Engineer: The target is a DUF3303 domain-containing protein from Chloroflexota, or possibly one domain of it: MERYLIESPHTTEDCDRAVKEIHAAGYLHWFEWGCEDGNHSAWAIVEAESLEHAKQIVPWMFRGKARFIKLTKYEIADKLHHEKDG

The starting binder is a 123-residue nanobody: EVQLLESGGGEVQPGGSLRLSCAASGFTVSRSNMSWYRQAPGKQREWVSVIGMVGDTNYAESVKGRFTISRDNAKNTLYLQMSSLRAEDTAVYYCAKLKQTDRPSVAPDNYYWGQGTLVTVKP

Structure prediction before any mutation:
């Protein structure tokens, strides 16, 4: 099971629409928003079986500009045992 | 107990239409995130469509404009109206309910699944 950082940019004009569409799908509480800071993007970290499954979380209208980044969570014990990771 | 019972699959010619149904029990469809998935032989399961708790809809690119997800709250039933069917739409179609909405996951174990209904689009 993979973890993905989803970055979904939108225009200033689309902020309300992006919030409403993500809310309607039931995913709103998974996202954090930069709109109040003038950075019109939304971000979520989600668990998905694959990139293709993670894509369903972003509304179609915004999905083409979204970035999906597979994440690795390092623990200090991992770094001490896996010298070549980093 | 959550149960999802799909029906309405069958054989159809290219360009044809089918309506899939998913009868639900043990929960209220209108208050749930409900999805359709499909799996063609030898392929990974593929998300098709979702209808959220407030009734907004989303679709995979491959089916947008051809498929419509809907629900009937009185019958506690989810639907998928399929039109302009193509050979690549041949698959077993599954109804799915998001299990834990406070878990940010679309992994298969965060859904309740139906048994599936086969849709075959003849060449």
């Amino acid at each position: 099971m993979e973890r993905y950082l989803i970055e979904s940019p939108h225009t200033t004009e689309d902020c309300d629409r992006a919030v409403k569409e993500i809310h309607a799908a039931g995913y709103l509480h998974w996202f954090e928003w930069g709109c109040e800071d003038g950075n019109h993007s939304a971000w979520a970290i989600v668990e998905a079986e694959s990139l293709e499954h993670a894509k369903q979380i972003v509304p179609w209208m915004f999905r083409g500009k979204a970035r999906f980044i597979k994440l690795t969570k390092y623990e200090i014990a991992d770094k001490l045992h896996h010298e070549k990771d980093g | 107990e959550v149960q999802l019972l799909e029906s309405g699959g069958g054989e159809v010619q290219p360009g044809g239409s089918l309506r899939l149904s998913c009868a639900a029990s043990g929960f209220t469809v209108s208050r749930s995130n409900m999805s359709w998935y499909r799996q063609a032989p030898g392929k990974q399961r593929e998300w098709v469509s979702v209808i959220g708790m407030v009734g907004d809809t989303n679709y995979a690119e491959s089916v947008k404009g051809r498929f419509t997800i809907s629900r009937d709250n009185a019958k506690n039933t989810l639907y998928l109206q399929m039109s302009s069917l193509r050979a690549e739409d041949t698959a077993v179609y599954y109804c799915a309910k998001l299990k834990q909405t406070d878990r940010p996951s679309v992994a298969p174990d965060n859904y309740y699944w139906g048994q599936g209904t086969l849709v075959t689009v003849k060449p």

Where do they meet?

Analyst: Every structure and binding outcome here is a computed prediction, with no measurement behind it. Numbering runs sequentially along each chain, without an antibody scheme. The site includes the largely helical target stretches A24 to W30 and E52 to I57, and the strand from I45 to A48. The binder's CDR3 lies against that strand and target W30, CDR1 and CDR2 sit near target A24 and A25, and framework residues reach target H53, Q56 and W60. The starting design is the current lead until a variant beats it.

Engineer: How is binding affected by S105Y?

Analyst: Very negatively, in the prediction. Binder S105, in CDR3, rests against target E47 and hydrogen-bonds to it. With tyrosine, no reliable bound arrangement emerges. The ring is plausibly too large for a place that suits a small hydroxyl group.

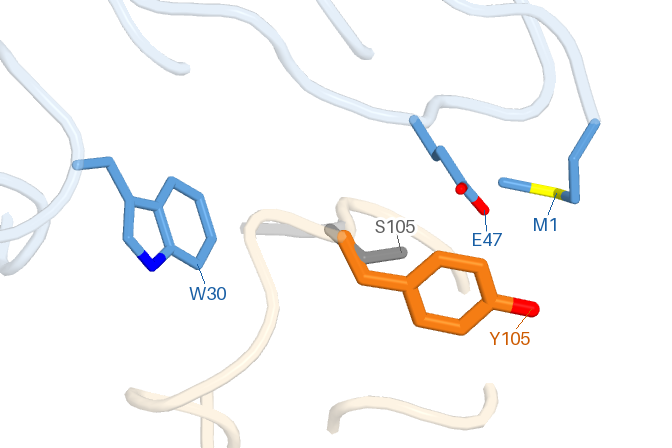
S105Y is shown near target M1, W30 and E47, with the old side chain gray, the new one orange and target residues blue. The close-ups each come from a single predicted structure, whose polar contacts are dashed; the text follows the consensus of the predictions, so the two can differ.

Engineer: Briefly: T101Y, R103F and P104L together, and binding?

Analyst: They are predicted to impair it severely. In the current lead's CDR3, the T101 backbone hydrogen-bonds to target H29 and W30, and R103 forms a salt bridge with target E47. Binder P104 sits against target W30 and V46 while pairing backbones with E47. The variant cannot be placed with confidence. It gives up a charge and proline's rigidity, but no single substitution can be blamed.

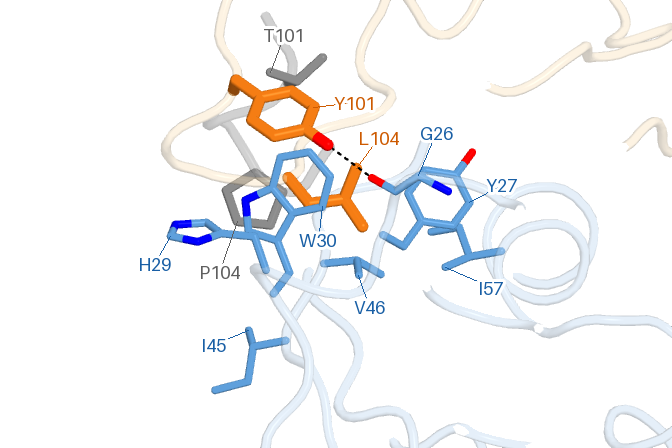
P104L and T101Y are shown with target residues including H29, W30 and V46.

Engineer: Claim: the R103A variant and the current lead bind the target about equally. True or false?

Analyst: False; the variant is predicted to bind far worse. Alanine cannot form the salt bridge to target E47, and the complex becomes uncertain. Since this substitution stands alone, it suggests that arginine's reach and charge help anchor CDR3.

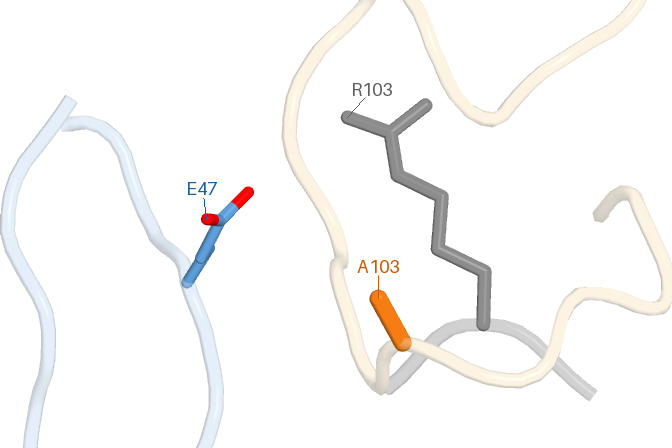
R103A is shown beside target E47.

Engineer: True or false: compared with the current lead, T101Q changes binding very little.

Analyst: True, as modelled. Glutamine keeps the backbone hydrogen bond to target W30, loses the one to H29 and adds a bond to the backbone of target G26. Elsewhere, binder E61 stops resting on target W60. The gains and losses seem to cancel, and T101 stays.

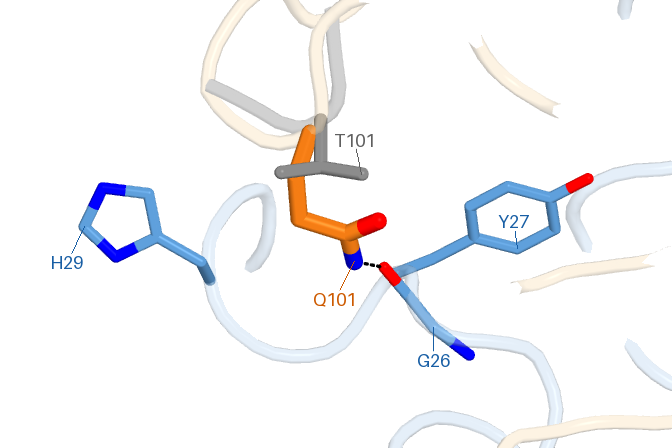
T101Q is shown with target G26, Y27 and H29.

Engineer: How is binding affected by combining D102G, R103S and A107I?

Analyst: It is expected to suffer greatly. In the current lead, D102 only grazes target H29, R103 pairs with target E47, and A107 touches target M1. The variant has no dependable pose. Losing the arginine could be enough, given R103A, though the other two substitutions may contribute.

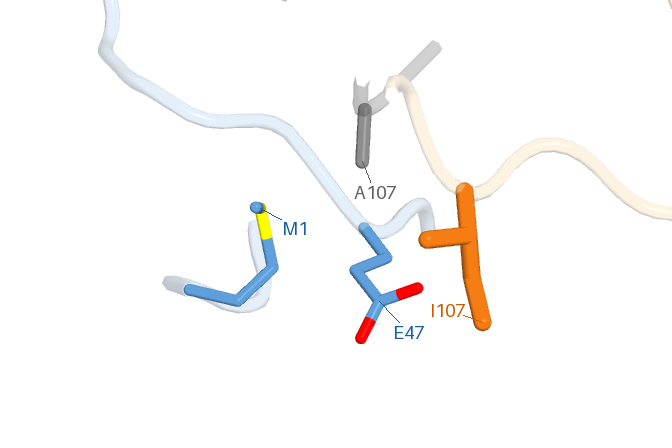
A107I is shown near target M1 and E47, with the variant laid onto the earlier design's pose.

Engineer: Briefly: A107S and binding?

Analyst: Impairs it, by prediction. The methyl group of binder A107, in CDR3, lies against target M1. A polar hydroxyl is probably a poorer partner for methionine, although the variant's placement is too uncertain to show what serine does.

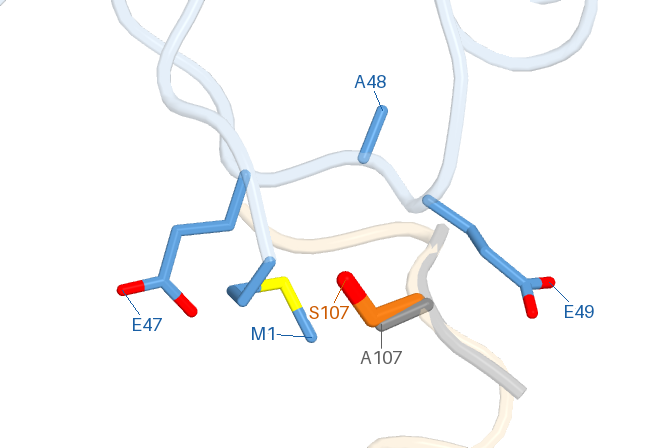
A107S is shown with target M1, E47, A48 and E49.

Engineer: Claim: a variant with G52D, T101S and Y111Q binds about as well as the current lead. True or false?

Analyst: False; its computed binding is far worse. Binder G52, in CDR2, just brushes target A24 and A25, and binder Y111, in CDR3, lightly touches target Y27 and Q56. Binder T101 bonds through its backbone, which serine could also do. With no trustworthy structure for the variant, these contacts do not explain so large a drop.

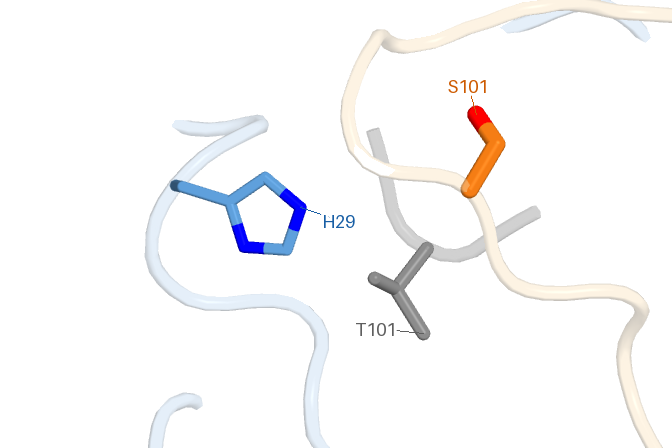
T101S is shown beside target H29, with the variant superimposed on the earlier design's pose.

Engineer: True or false: M53G, N58G and T101S together change binding very little.

Analyst: False; predicted binding deteriorates. In CDR2, M53 shares a backbone hydrogen bond with target A24, and N58 bonds to target R63. Binder T101 bonds to target H29 and W30. The variant's contacts are unresolved. Two glycines may loosen CDR2, and one removes the asparagine's amide, but the three effects cannot be separated.

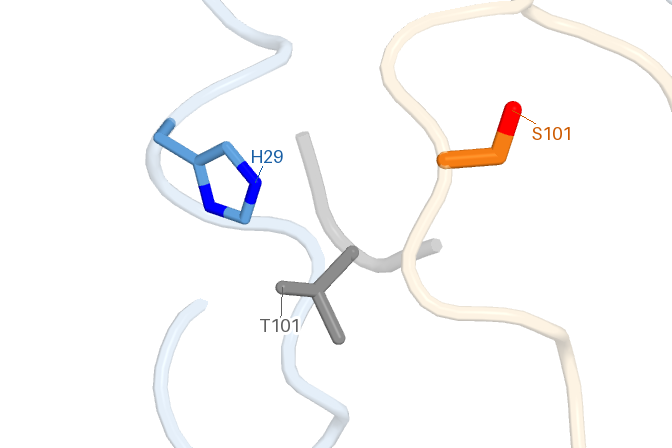
T101S and target H29 are shown with this variant laid onto the earlier design's pose.

Engineer: How is binding affected by V106G?

Analyst: Very negatively, according to the prediction. Binder V106, in CDR3, nestles among target W30, A48, H53, Q56 and I57 while its backbone pairs with target E47. Glycine yields no convincing complex. It presumably leaves that largely hydrophobic pocket empty and makes the paired backbone more flexible.

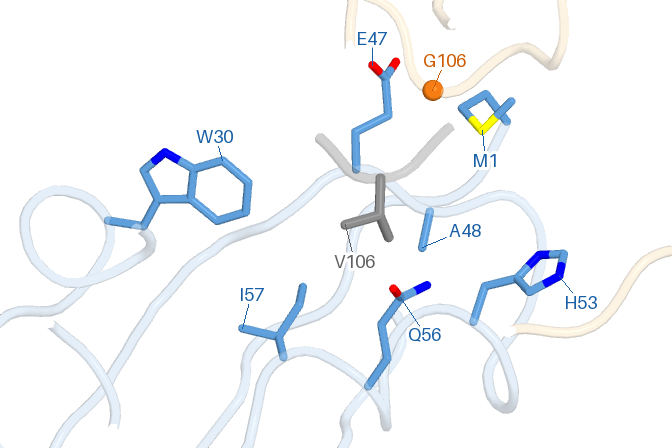
V106G is shown on the earlier design's pose, among target residues including W30, A48, H53 and I57.

Engineer: Briefly: V106I and binding?

Analyst: No real effect is predicted. Isoleucine keeps valine's contacts and also reaches target Y27, while binder T101 loses its backbone bond to target H29. The pocket appears to accept a slightly larger aliphatic side chain, here without net gain. The current lead keeps valine.

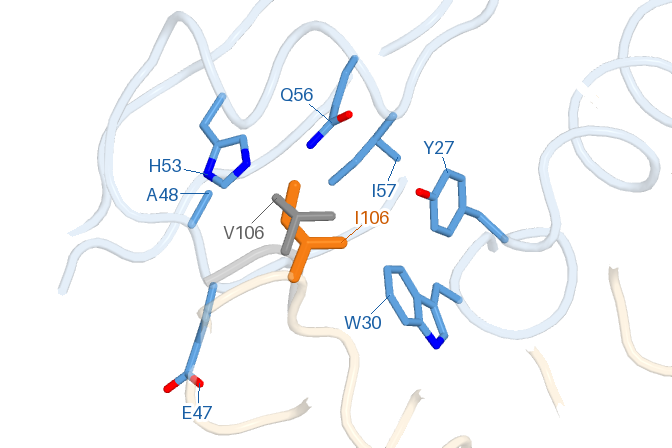
V106I is shown among target residues including Y27, W30, H53 and I57.

Engineer: Claim: the variant with R103K, S105A and Y111R binds about as well as the current lead. True or false?

Analyst: False; it is expected to bind far worse. Binder R103 and S105 both engage target E47, while binder Y111 skims target Y27 and Q56. Lysine keeps the charge with a different geometry, alanine lacks the hydroxyl, and the new arginine replaces a ring with a charge. A weaker hold on E47 is plausible, but there is no reliable pose to confirm it.

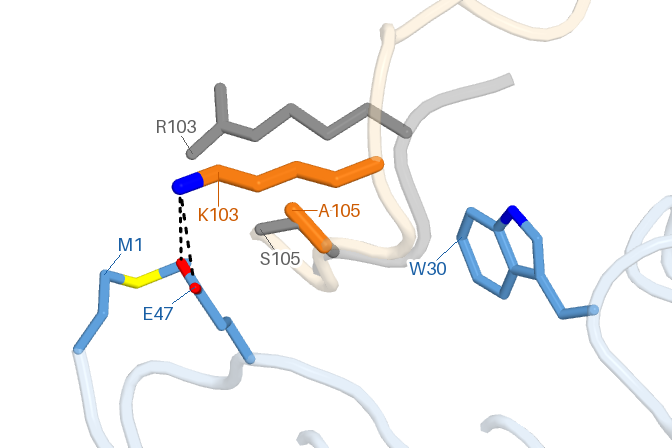
S105A and R103K are shown with target M1, W30 and E47.

Engineer: True or false: compared with the current lead, L98Y changes binding very little.

Analyst: False; modelled binding deteriorates sharply. Binder L98, early in CDR3, makes a nonpolar contact with target W30. The tyrosine variant finds no well-defined position. Its longer, rigid side chain with a polar tip may not fit where leucine does.

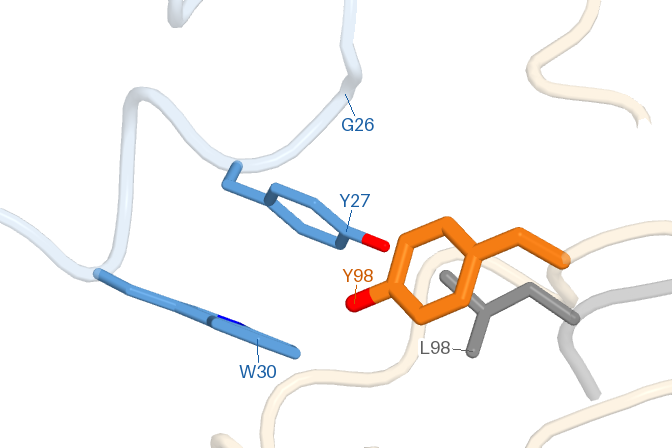
L98Y is shown with target G26, Y27 and W30.

Engineer: How is binding affected by G52E?

Analyst: Negatively, as computed. Binder G52 makes only glancing contact with target A24 and A25, and where the glutamate would sit is uncertain. Those alanines offer nothing to balance a charge, and there may be little room for a long side chain.

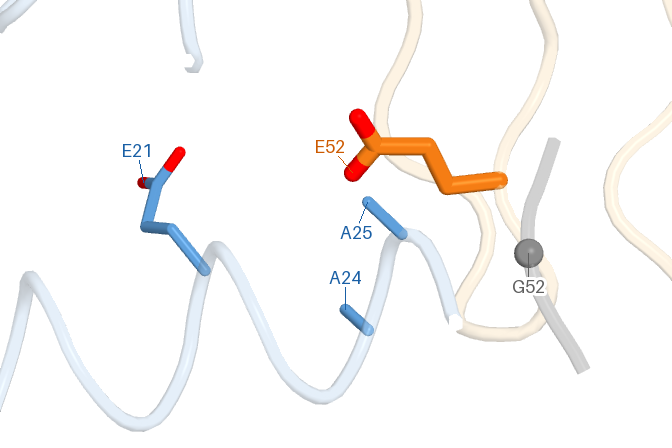
G52E is shown near target E21, A24 and A25.

Engineer: Briefly: S105D and binding?

Analyst: Impairs it greatly, the prediction says. The serine hydroxyl that bonds to target E47 becomes a carboxylate, and no credible complex results. Repulsion between the two acids is a likely cause. Together with S105Y, this suggests the position needs something small that can donate a hydrogen bond.

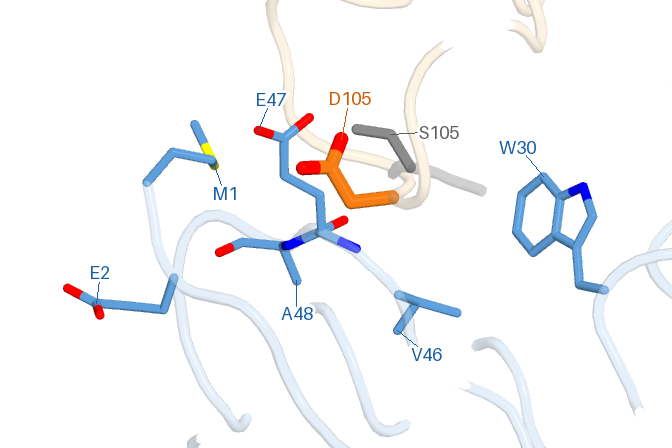
S105D is shown on the earlier design's pose, near target residues including M1, E2 and E47.

Engineer: Claim: the D56A variant and the current lead bind about equally. True or false?

Analyst: False; the variant is predicted to bind better. Binder position 56, in CDR2, rests against target A24 with either side chain, but with alanine, binder V54 gains a backbone-to-backbone hydrogen bond to A24. Removing a charge beside a nonpolar surface may let the loop settle. This variant becomes the current lead.

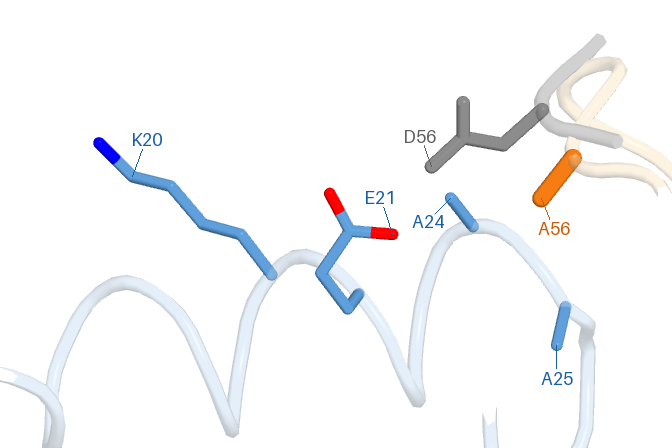
D56A is shown with target K20, E21, A24 and A25.

Engineer: True or false: adding N33I to that lead changes binding very little.

Analyst: False; predicted binding improves. In the current lead, N33 of CDR1 hydrogen-bonds to the backbone of target A25, and both touches and bonds to target Y27. Isoleucine gives up those bonds and lies against target G26 and Y27, while binder W47 loses its bond to target Q56. Nonpolar packing seems worth more here than the lost bonds. The current lead now carries D56A and N33I.

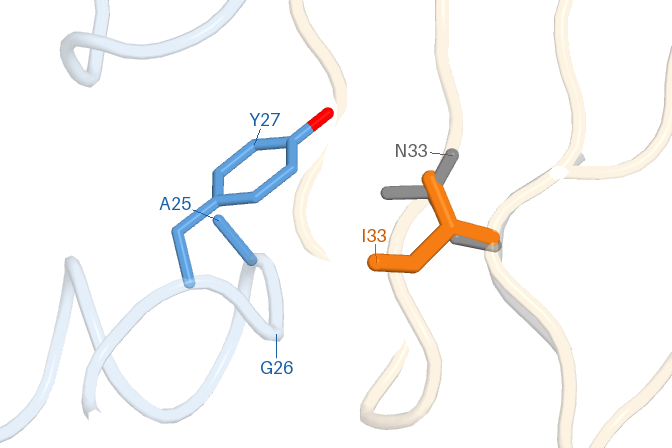
N33I is shown with target A25, G26 and Y27.

Engineer: How is binding affected by G52N?

Analyst: Negatively, in the prediction. Asparagine presses against target A25, which glycine only brushed. Binder S35 gains a hydrogen bond to target Q56, and binder W47 gains packing and a backbone bond with target H53. However, CDR2 loses the V54 backbone bond and the A56 contact with target A24, along with the N58 bond to the backbone of target Q56. The added bulk may unseat its neighbours in this arrangement. The current lead is unchanged.

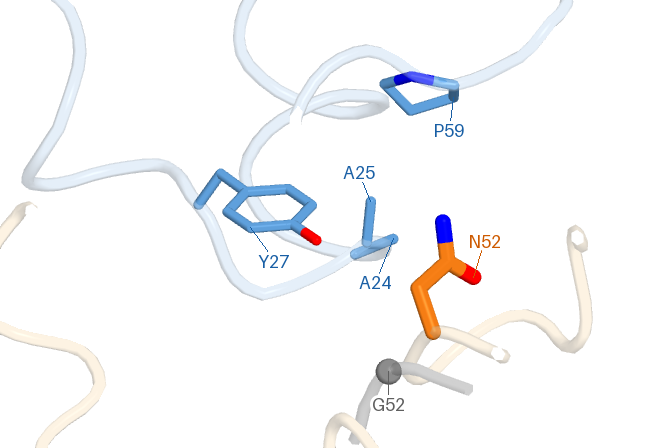
G52N is shown with target A24, A25, Y27 and P59.

Engineer: Briefly: N58G alone and binding?

Analyst: It is predicted to impair it severely. In the current lead, N58 hydrogen-bonds to target R63 and to the backbone of target Q56 and V58. Glycine holds no lasting contact, and binder E61 loses its salt bridge to target R63. The asparagine appears to secure this edge of the interface in the present pose, and the current lead keeps it.

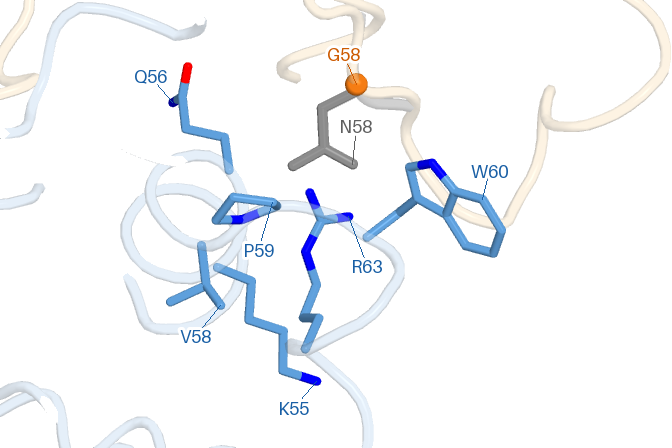
N58G is shown near target residues including Q56, V58, W60 and R63.

Engineer: Claim: a variant with G52N, N58G and V106L binds about as well as the current lead. True or false?

Analyst: False; the variant is predicted to bind better, and it becomes the current lead. Binder N52 lies against target A25, while binder G58 lacks the asparagine's bonds and only grazes target Q56. Binder L106 keeps valine's contacts with target W30, A48 and H53 and the backbone pairing with E47, but leaves Q56 and I57.

The binder also shifts on the target. Its framework W47 gains packing against target E52 and H53 and a hydrogen bond to H53. Bonds are lost from binder Y37 to target Q56, binder R45 to target H53, and binder V54 to target A24. G52N and N58G each hurt alone, so the substitutions may depend on one another through the new pose. V106L never appears alone, so it cannot take sole credit.

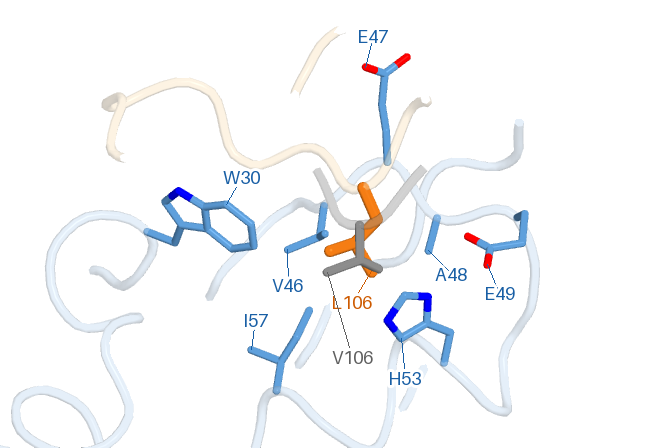
V106L is shown among target residues including W30, E47, A48 and H53.

Engineer: Which design comes out best overall?

Analyst: The one carrying N33I, G52N, D56A, N58G and V106L: EVQLLESGGGEVQPGGSLRLSCAASGFTVSRSIMSWYRQAPGKQREWVSVINMVGATGYAESVKGRFTISRDNAKNTLYLQMSSLRAEDTAVYYCAKLKQTDRPSLAPDNYYWGQGTLVTVKP

It is predicted to bind far better than the starting design, and its interface is modelled with confidence.

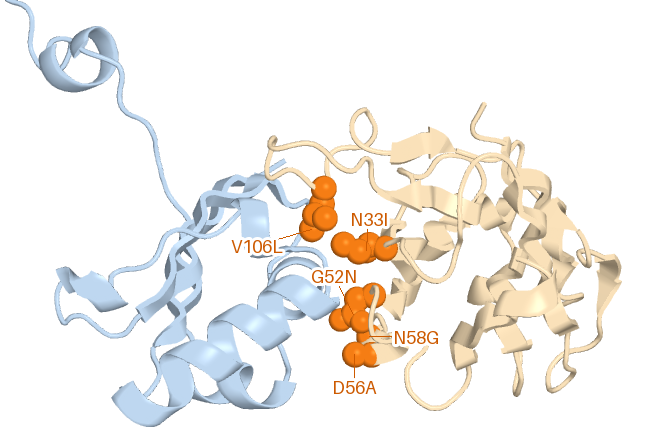
The whole final complex is shown with the target pale blue, the binder pale orange and the side chains that differ from the start as orange spheres.

Engineer: What does this target want from a binder?

Analyst: The predictions favor a CDR3 that holds target E47 and covers target W30. E47 takes a salt bridge from binder R103, a hydrogen bond from the small S105, and backbone pairing from positions 104 and 106. Binder L98, P104 and an aliphatic residue at 106 cover W30. Valine and isoleucine do about equally well at 106, and leucine works in the final combination. Alanine suits binder 107, beside target M1, while 101 tolerates threonine or glutamine.

Around target A24 to Y27, they favor uncharged packing, with isoleucine at binder 33 and alanine at 56. Binder positions 52 and 58 appear to depend on the pose: glycine and asparagine, respectively, are favored with V106, while the reverse pairing works alongside L106, with framework W47 against target E52, H53 and Q56. That pose leaves binder E61 near the like charge of target E52, a possible weak spot.

They disfavor removing binder R103, putting an acid or a large ring at 105, emptying the pocket at 106, and placing tyrosine at 98, serine at 107 or glutamate at 52. They also disfavor G52N or N58G as a lone substitution, so those two are best judged in combination.